Molecular recognition of a molybdate-binding protein by a helical minibinder

A protein surface that mixes nonpolar groups with amides, carboxylates and exposed backbone sets a partner two tasks: covering the former, and replacing the hydrogen bonds that the latter would otherwise make with water. The target here, the substrate-binding protein of a gammaproteobacterial molybdate ABC transporter, presented such a surface to a 76-residue minibinder. Every structure and effect described below comes from computer prediction, and none was measured.

Target sequence: MPSPARLLYSLCLAMLCIAQTAMGHAQSATIAAASDLQFALEAVREQYRLDTGHSVQAIYGSSGNFYRQIREGAPFQMFMSADESYVRQLDEAGLTEDGGVLYAQGRIVLIAPHDSLLQPDENLQSLREALDSNLIQRFAIANPEHAPYGRRAEEALRHAGLWEALQEHLVLGENVSQAAQFATSGSTQGGIIAYSLALAPNVSRLGRYALIPQDWHEPLRQRMVLLKTASPALHEFYAYLQGTQAREIMRQFGFDLPQTP

Starting binder sequence: QSQLEQLLEFQARQFRKKYPDLKSYDDFEKFYNSPKSRKQFFKFILSNLGIELNEDDDELGRELLEYFYEHFKKLQ

Co-folded model of the target and the binder:
Amino acid sequence: MPSPARLLYSLCLAMLCIAQTAMGHAQSATIAAASDLQFALEAVREQYRLDTGHSVQAIYGSSGNFYRQIREGAPFQMFMSADESYVRQLDEAGLTEDGGVLYAQGRIVLIAPHDSLLQPDENLQSLREALDSNLIQRFAIANPEHAPYGRRAEEALRHAGLWEALQEHLVLGENVSQAAQFATSGSTQGGIIAYSLALAPNVSRLGRYALIPQDWHEPLRQRMVLLKTASPALHEFYAYLQGTQAREIMRQFGFDLPQTP
Amino acid sequence: QSQLEQLLEFQARQFRKKYPDLKSYDDFEKFYNSPKSRKQFFKFILSNLGIELNEDDDELGRELLEYFYEHFKKLQ
Repeated sequence: MPSPARLLYSLCLAMLCIAQTAMGHAQSATIAAASDLQFALEAVREQYRLDTGHSVQAIYGSSGNFYRQIREGAPFQMFMSADESYVRQLDEAGLTEDGGVLYAQGRIVLIAPHDSLLQPDENLQSLREALDSNLIQRFAIANPEHAPYGRRAEEALRHAGLWEALQEHLVLGENVSQAAQFATSGSTQGGIIAYSLALAPNVSRLGRYALIPQDWHEPLRQRMVLLKTASPALHEFYAYLQGTQAREIMRQFGFDLPQTP
Repeated sequence: QSQLEQLLEFQARQFRKKYPDLKSYDDFEKFYNSPKSRKQFFKFILSNLGIELNEDDDELGRELLEYFYEHFKKLQ
């Protein structure tokens, strides 16, 4: 067995290789961030570093899993939820500085690899036709049990009358970023993912997508909040996220931004 | 103690709660060598640390599991 010191050193090196853009060296102030933010928030964090010389760390995952972890005492300092209800519940539990702010409204898309017979459209008609023709073997969404983008995908599929027929074909991602990997992998015929992920170059080059109508699901009202443990570094970044530069980056990734206080 | 170390310690405790029957080094080795249990471990690491592991990451996966074993051993 490796010594404790060798094991810790190996873990630090390995984590640096995997999470290079997420890890800081001075004081690791950690944000629990919805995985639909994977590319948008990294762009904001890079611009923040350029503008201020400062950096913060983000861990990406499903907002339901982060909610559970924070309730159980995980040492996050800030939470960026894809579902505002998780922030409200943490506030009711006394774990947040305040009720937080809406930072974005998200959208979902039907996406398919370029070589898939599924041809994305906004009314899910191509998905219906592909299901009727037995052309869908595997179809990716985020797990609706704990991922907000998975629940919105379920709602849209129920609205279209496709949920029951699709159940045995589902491949569930632990978060919507994993669902996006599955949906563009060529081992599925496609999936429903975040619009913000589909707009990123490394996803958009792998497939085609179509926006799903917003009124087919509950709105993705995305809310962020500082937890009571938040450091001054996170207070600064939280304010930066509400500024013009950060908001423009978020808009470029397809988020609708709240206009009214 | 850094925020990363605090998060890792928190997740080691949560792992022990989820798999209380893993006590000996042999228990942990058998757990990782089972394909079903290894997938459950990868899922745990992704969900709780944001690190996506696959079968090509065997060395990192084993190092993370051994970290959890060493933390469990310190607690008796």

In the starting model, the binder's first helix lay against the target segment from Glu72 to Phe76, while its third helix reached target Glu174. Each candidate was made from the best design so far and compared with it.

1. Leu4→Ile and Phe10→Leu together gave a large predicted loss of binding. Binder Phe10 had rested on target Glu72, Gly73, Ala74 and Pro75, whereas Leu4 had only grazed the target. The candidate could not be placed reliably, so its new contacts were unknown. Leucine may have covered this stretch less well than a flat ring, although the two changes were not separated. The starting design was retained.

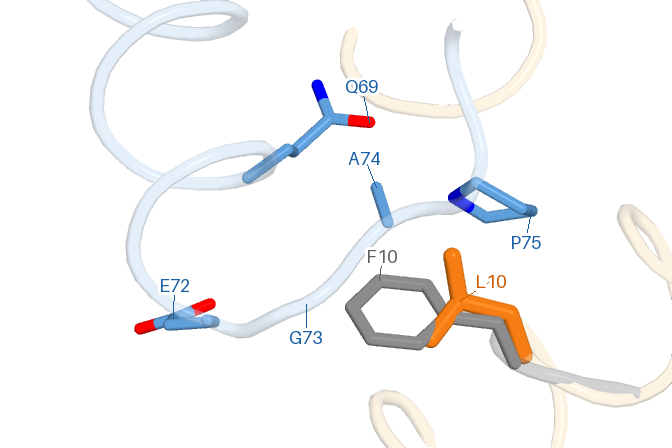
Phe10→Leu overlaid on the earlier pose beside target Gln69 and Glu72 to Pro75, with the old side chain gray, the new one orange and target residues blue. Here and below, any dashes link polar atoms that lie close in one sampled model; the text goes by what most predictions agree on, which may be fewer bonds.

2. The combination of Leu7→Gln, Ser47→Pro and Glu70→Asp was predicted to diminish binding sharply, and no dependable complex emerged. Binder Leu7 had lain against target Pro75 and Phe76, a nonpolar patch ill suited to an amide. Ser47, in the third helix, had hydrogen-bonded to target Glu174 and, through its backbone, to Gln69. Proline lacks both the hydroxyl and the backbone NH, and tends to disrupt helices. Either change could have done the damage, while Glu70 had made no lasting contact. None was kept.

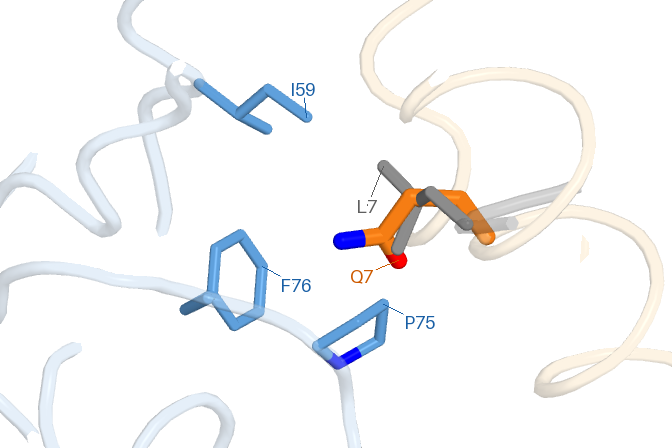
Leu7→Gln with target Ile59, Pro75 and Phe76.

3. Gln3→Glu with Leu7→Arg brought a large predicted loss and was discarded. Binder Gln3 had leaned on target Ser28 and formed a backbone hydrogen bond to it. Both changes introduced charge into the first helix, and a guanidinium group would probably be costly to bury against target Pro75 and Phe76. With the binding mode uncertain, neither change could be blamed alone.

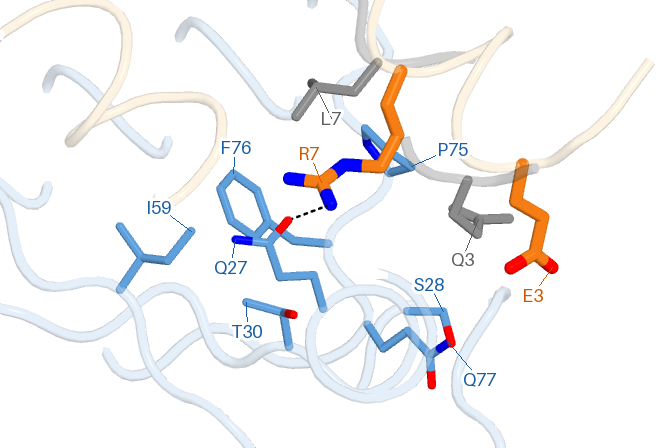
Gln3→Glu and Leu7→Arg among target residues including Ser28, Thr30, Pro75 and Phe76.

4. Pairing Gln3→Ser with Phe10→Lys was predicted to diminish binding severely. Serine shortened the side chain that had met target Ser28, and lysine put a flexible, charged chain where the ring had covered Glu72 to Pro75. Any attraction to target Glu72 was apparently insufficient to compensate, though the model was too uncertain to show new contacts. The starting design remained the best so far.

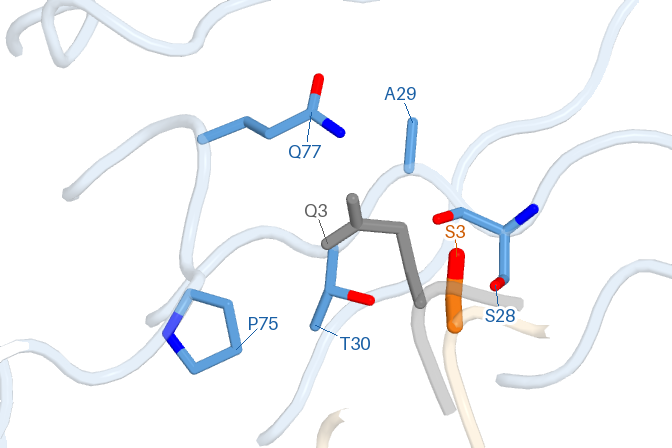
Gln3→Ser superimposed on the earlier pose, near target Ser28, Ala29, Thr30, Pro75 and Gln77.

5. Phe10→Trp, Arg16→Gln and Tyr67→Phe produced a predicted gain. Binder Trp10 preserved the contacts with target Glu72 to Pro75 and extended them to Gln69. Position 16 stayed clear of the target, and position 67, in the fourth helix, gave up its contact with target Leu11. The broader indole ring was the likeliest source of the gain, since glycine and alanine leave backbone exposed for a flat group to lie on, but it was not tested alone. All three changes were carried forward.

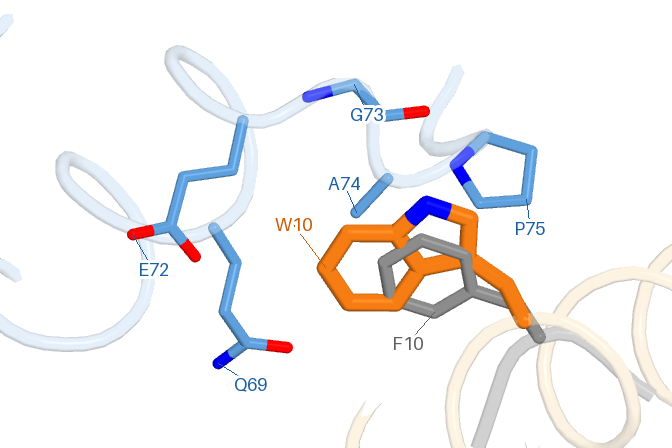
Phe10→Trp with target Gln69, Glu72, Gly73, Ala74 and Pro75.

6. Gln3→Asn and Gln11→Glu were jointly predicted to boost binding, and the candidate became the best design so far. Binder Gln3 had by now been touching target Ser28, Ala29 and Gln77, with a hydrogen bond to the last. As the binder shifted, Asn3 stayed against Ala29 and Gln77 and hydrogen-bonded to Thr30 and to the backbones of Thr30 and Pro75, while its own backbone bonded to Ser28. Glu11 merely brushed target Gln69, losing the hydrogen bond that Gln11 had made. The shorter amide at position 3 seemed to fit the target's main chain better, though the gain belonged to the pair.

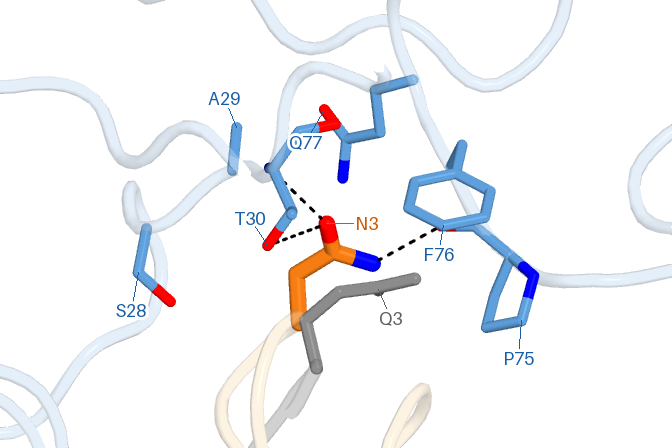
Gln3→Asn with target Ser28 to Thr30 and Pro75 to Gln77.

7. Trp10→Asn, made alone, caused a large predicted loss and was rejected. The indole had spanned target Gln69 and Glu72 to Pro75, and without it the binder had no well-defined position. A small amide presumably could not replace that broad covering surface. This result tied the interface directly to the side chain at binder position 10.

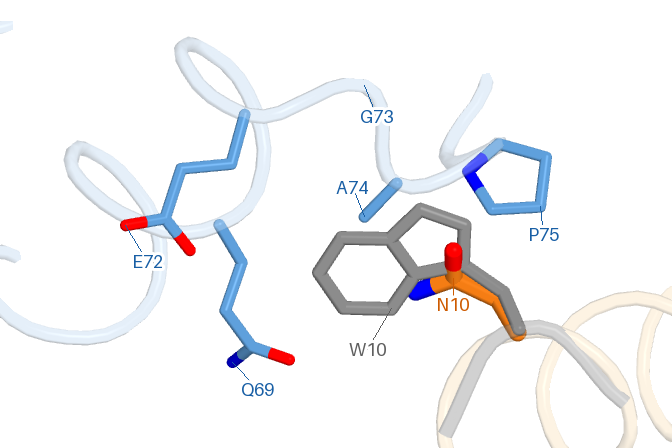
Trp10→Asn laid onto the earlier pose, beside target Gln69 and Glu72 to Pro75.

8. Ser2→Ala, Glu11→Lys and Leu49→Met were together predicted to diminish binding greatly. All three binder residues had been marginal: Ser2 near target His25 and Ser28, Glu11 near Gln69, and Leu49 near Ile59. Such light contacts did not explain why a reliable complex was no longer found. The charge reversal at position 11 or altered packing of the third helix might have contributed. The changes were dropped.

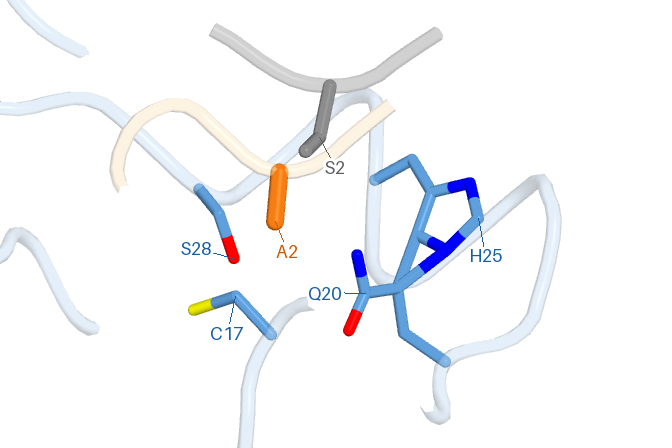
Ser2→Ala with target Cys17, Gln20, His25 and Ser28.

9. Lys39→Gln left predicted binding essentially unchanged. Neither residue, on the binder's third helix, made a sustained contact with the target, so removing this charge apparently mattered little. Lys39 was retained.

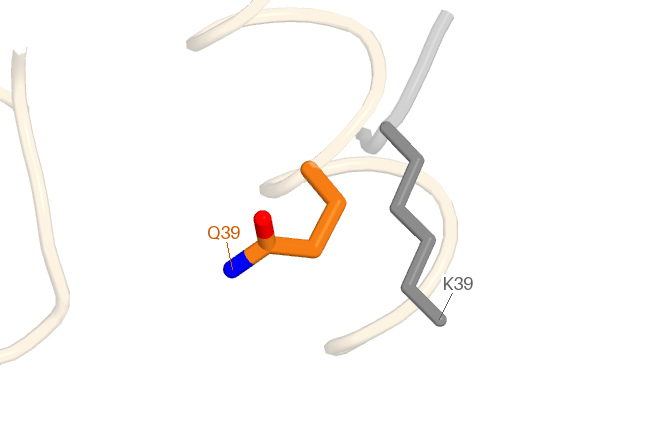
Lys39→Gln, with no target residue close enough to be drawn.

10. A large predicted loss followed Glu5→Val, Ile51→Pro and Glu52→Tyr, and none was adopted. Binder Glu52, in a loop, had hydrogen-bonded to target Gln178 and Gln181. In the shifted complex, Tyr52 instead lay against target Ala5, Leu8, Tyr9 and Gln181. Positions 5 and 51 had been free of steady contacts, but Val5 now met target Gln20 and Pro51 skimmed Tyr60. Binder Ser47 also gained a backbone hydrogen bond to target Gln69. These additions may have been outweighed by losing a carboxylate well matched to the glutamine amides, or by proline constraining the loop.

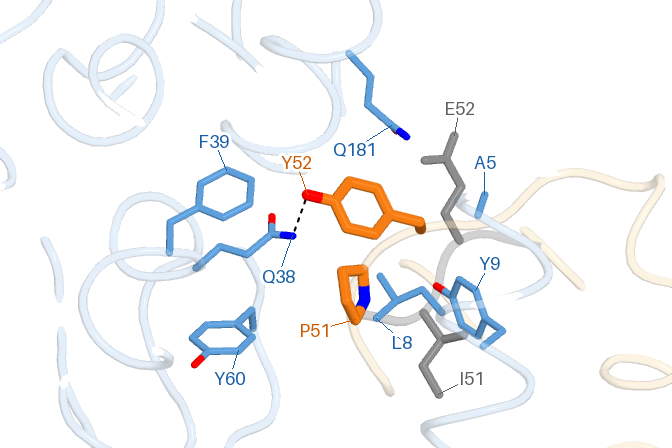
Glu52→Tyr and Ile51→Pro with target residues including Ala5, Leu8, Tyr9, Tyr60 and Gln181.

11. Leu7→Ile by itself gave a predicted gain and was carried forward. Binder Ile7 maintained leucine's contacts with target Pro75 and Phe76 and added Thr30. Because the two residues are isomers of similar hydrophobicity, the benefit probably came from shape, with branching nearer the backbone filling the space beside the threonine.

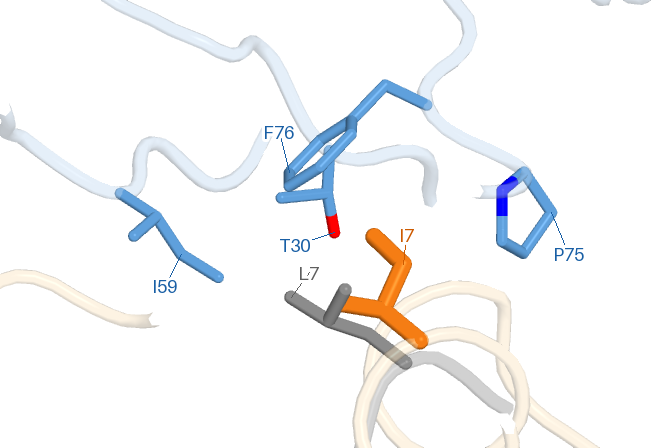
Leu7→Ile with target Thr30, Ile59, Pro75 and Phe76.

12. Gln6→Tyr with Asp56→Ser was predicted to diminish binding markedly, so the best design so far stood. Binder Tyr6, like the glutamine before it, scarcely reached target Pro75, and Ser56 lost the contact that Asp56 had made with target Pro2. The binder also moved, breaking the hydrogen bond from its Glu52 to target Gln178. The added ring found no useful surface, and the loop seemed less well anchored, but the share of each change was unresolved.

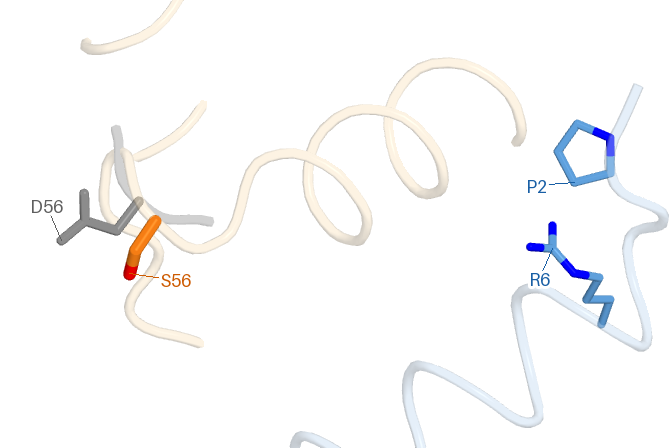
Asp56→Ser with target Pro2 and Arg6.

13. Ile7→Phe and Ser47→His led to a large predicted loss, with no trustworthy arrangement of the two proteins. Binder Ile7 had fitted against target Thr30, Pro75 and Phe76. Ser47 had sat against target Glu174, hydrogen-bonding to it and, through the backbone, to Asn65. Both replacements put rings where smaller groups had fitted, so crowding at either site was plausible. Neither was kept.

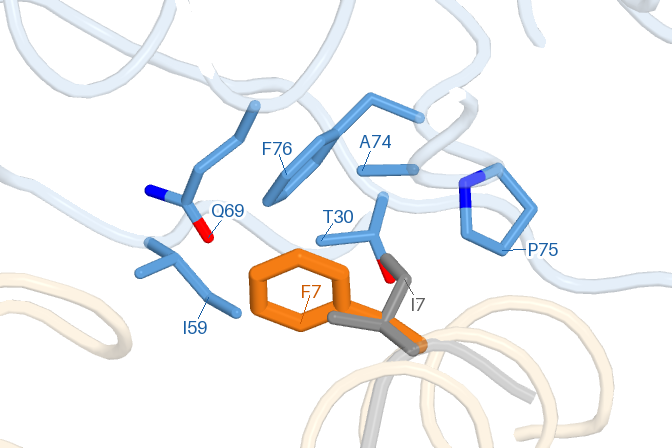
Ile7→Phe overlaid on the earlier pose, among target residues including Thr30, Ile59, Pro75 and Phe76.

14. Ser2→Ala, this time alone, was neutral for predicted binding and was not adopted. Both residues, at the binder's amino-terminal end, only grazed target Ser28. The hydroxyl thus appeared dispensable, which suggested that the loss in candidate 8 arose from its other changes.

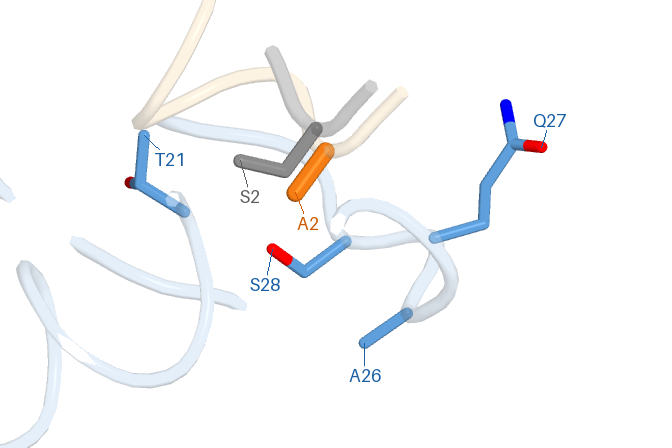
Ser2→Ala with target Thr21, Ala26, Gln27 and Ser28.

15. Ser2→Lys combined with Trp10→Phe gave a predicted loss and was set aside. Binder Lys2 remained at the fringe of target Ser28, while Phe10 covered Glu72 to Pro75 but no longer reached Gln69. The binder shifted, gaining a hydrogen bond from its Gln14 to target Glu72 and contacts from Lys43 and Leu46 to target Glu174 and Gln178, respectively. It lost the backbone bonds from Ser47 and Asn48 to target Asn65 and Gln69, along with Ser47's packing against Glu174. This agreed with candidate 5 in favoring the larger ring, although an effect of Lys2 could not be excluded.

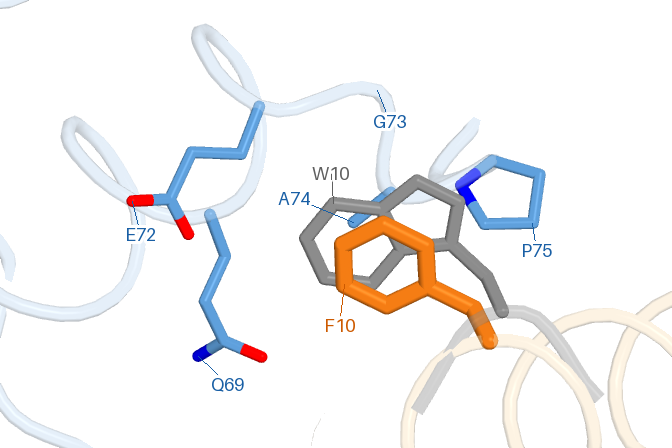
Trp10→Phe with target Gln69 and Glu72 to Pro75.

The best design overall was candidate 11, which carried Gln3→Asn, Leu7→Ile, Phe10→Trp, Gln11→Glu, Arg16→Gln and Tyr67→Phe. It showed a large predicted gain over the start, and its interface was modelled with confidence.

Final binder sequence: QSNLEQILEWEARQFQKKYPDLKSYDDFEKFYNSPKSRKQFFKFILSNLGIELNEDDDELGRELLEFFYEHFKKLQ

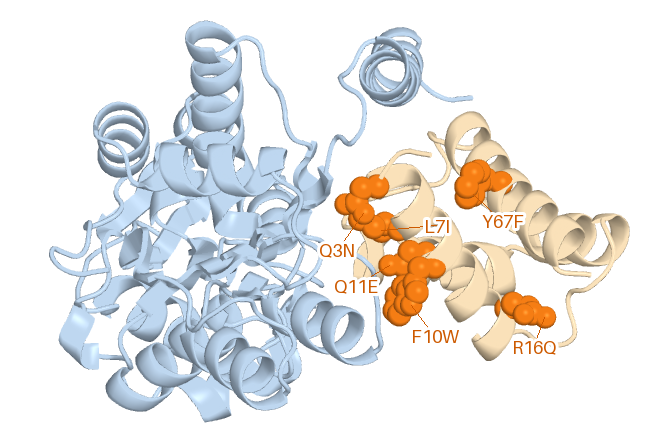
The whole final complex, with the target pale blue, the binder pale orange and side chains that differ from the start shown as orange spheres.

The predictions favored a binder whose first helix surrounded target Pro75 with three kinds of side chain. Position 10 called for a broad aromatic ring, preferably tryptophan, over target Gln69 and Glu72 to Pro75. Position 7 suited a branched aliphatic residue, preferably isoleucine, against target Thr30, Pro75 and Phe76. Position 3 appeared best served by a short amide bonding to the target backbone at Thr30 and Pro75. Alongside these, binder Leu4 rested on target Gln57 and Ile59.

A second, more polar set of contacts supported the helix, although its members were not tested singly. Binder Leu46 and the small hydroxyl-bearing Ser47 met target Glu174, Asn48 bonded to target Arg68 and Gln69, Glu52 bonded to target Gln178, and Asp56 touched target Pro2. The predictions argued against a small polar residue at position 10. Less directly, since these came with other changes, they disfavored other nonaromatic residues there, polar, charged or aromatic residues at 7, proline or histidine at 47, and disturbance of the acidic loop residues 52 and 56. Conservative changes at the peripheral positions 2 and 39 offered no predicted advantage.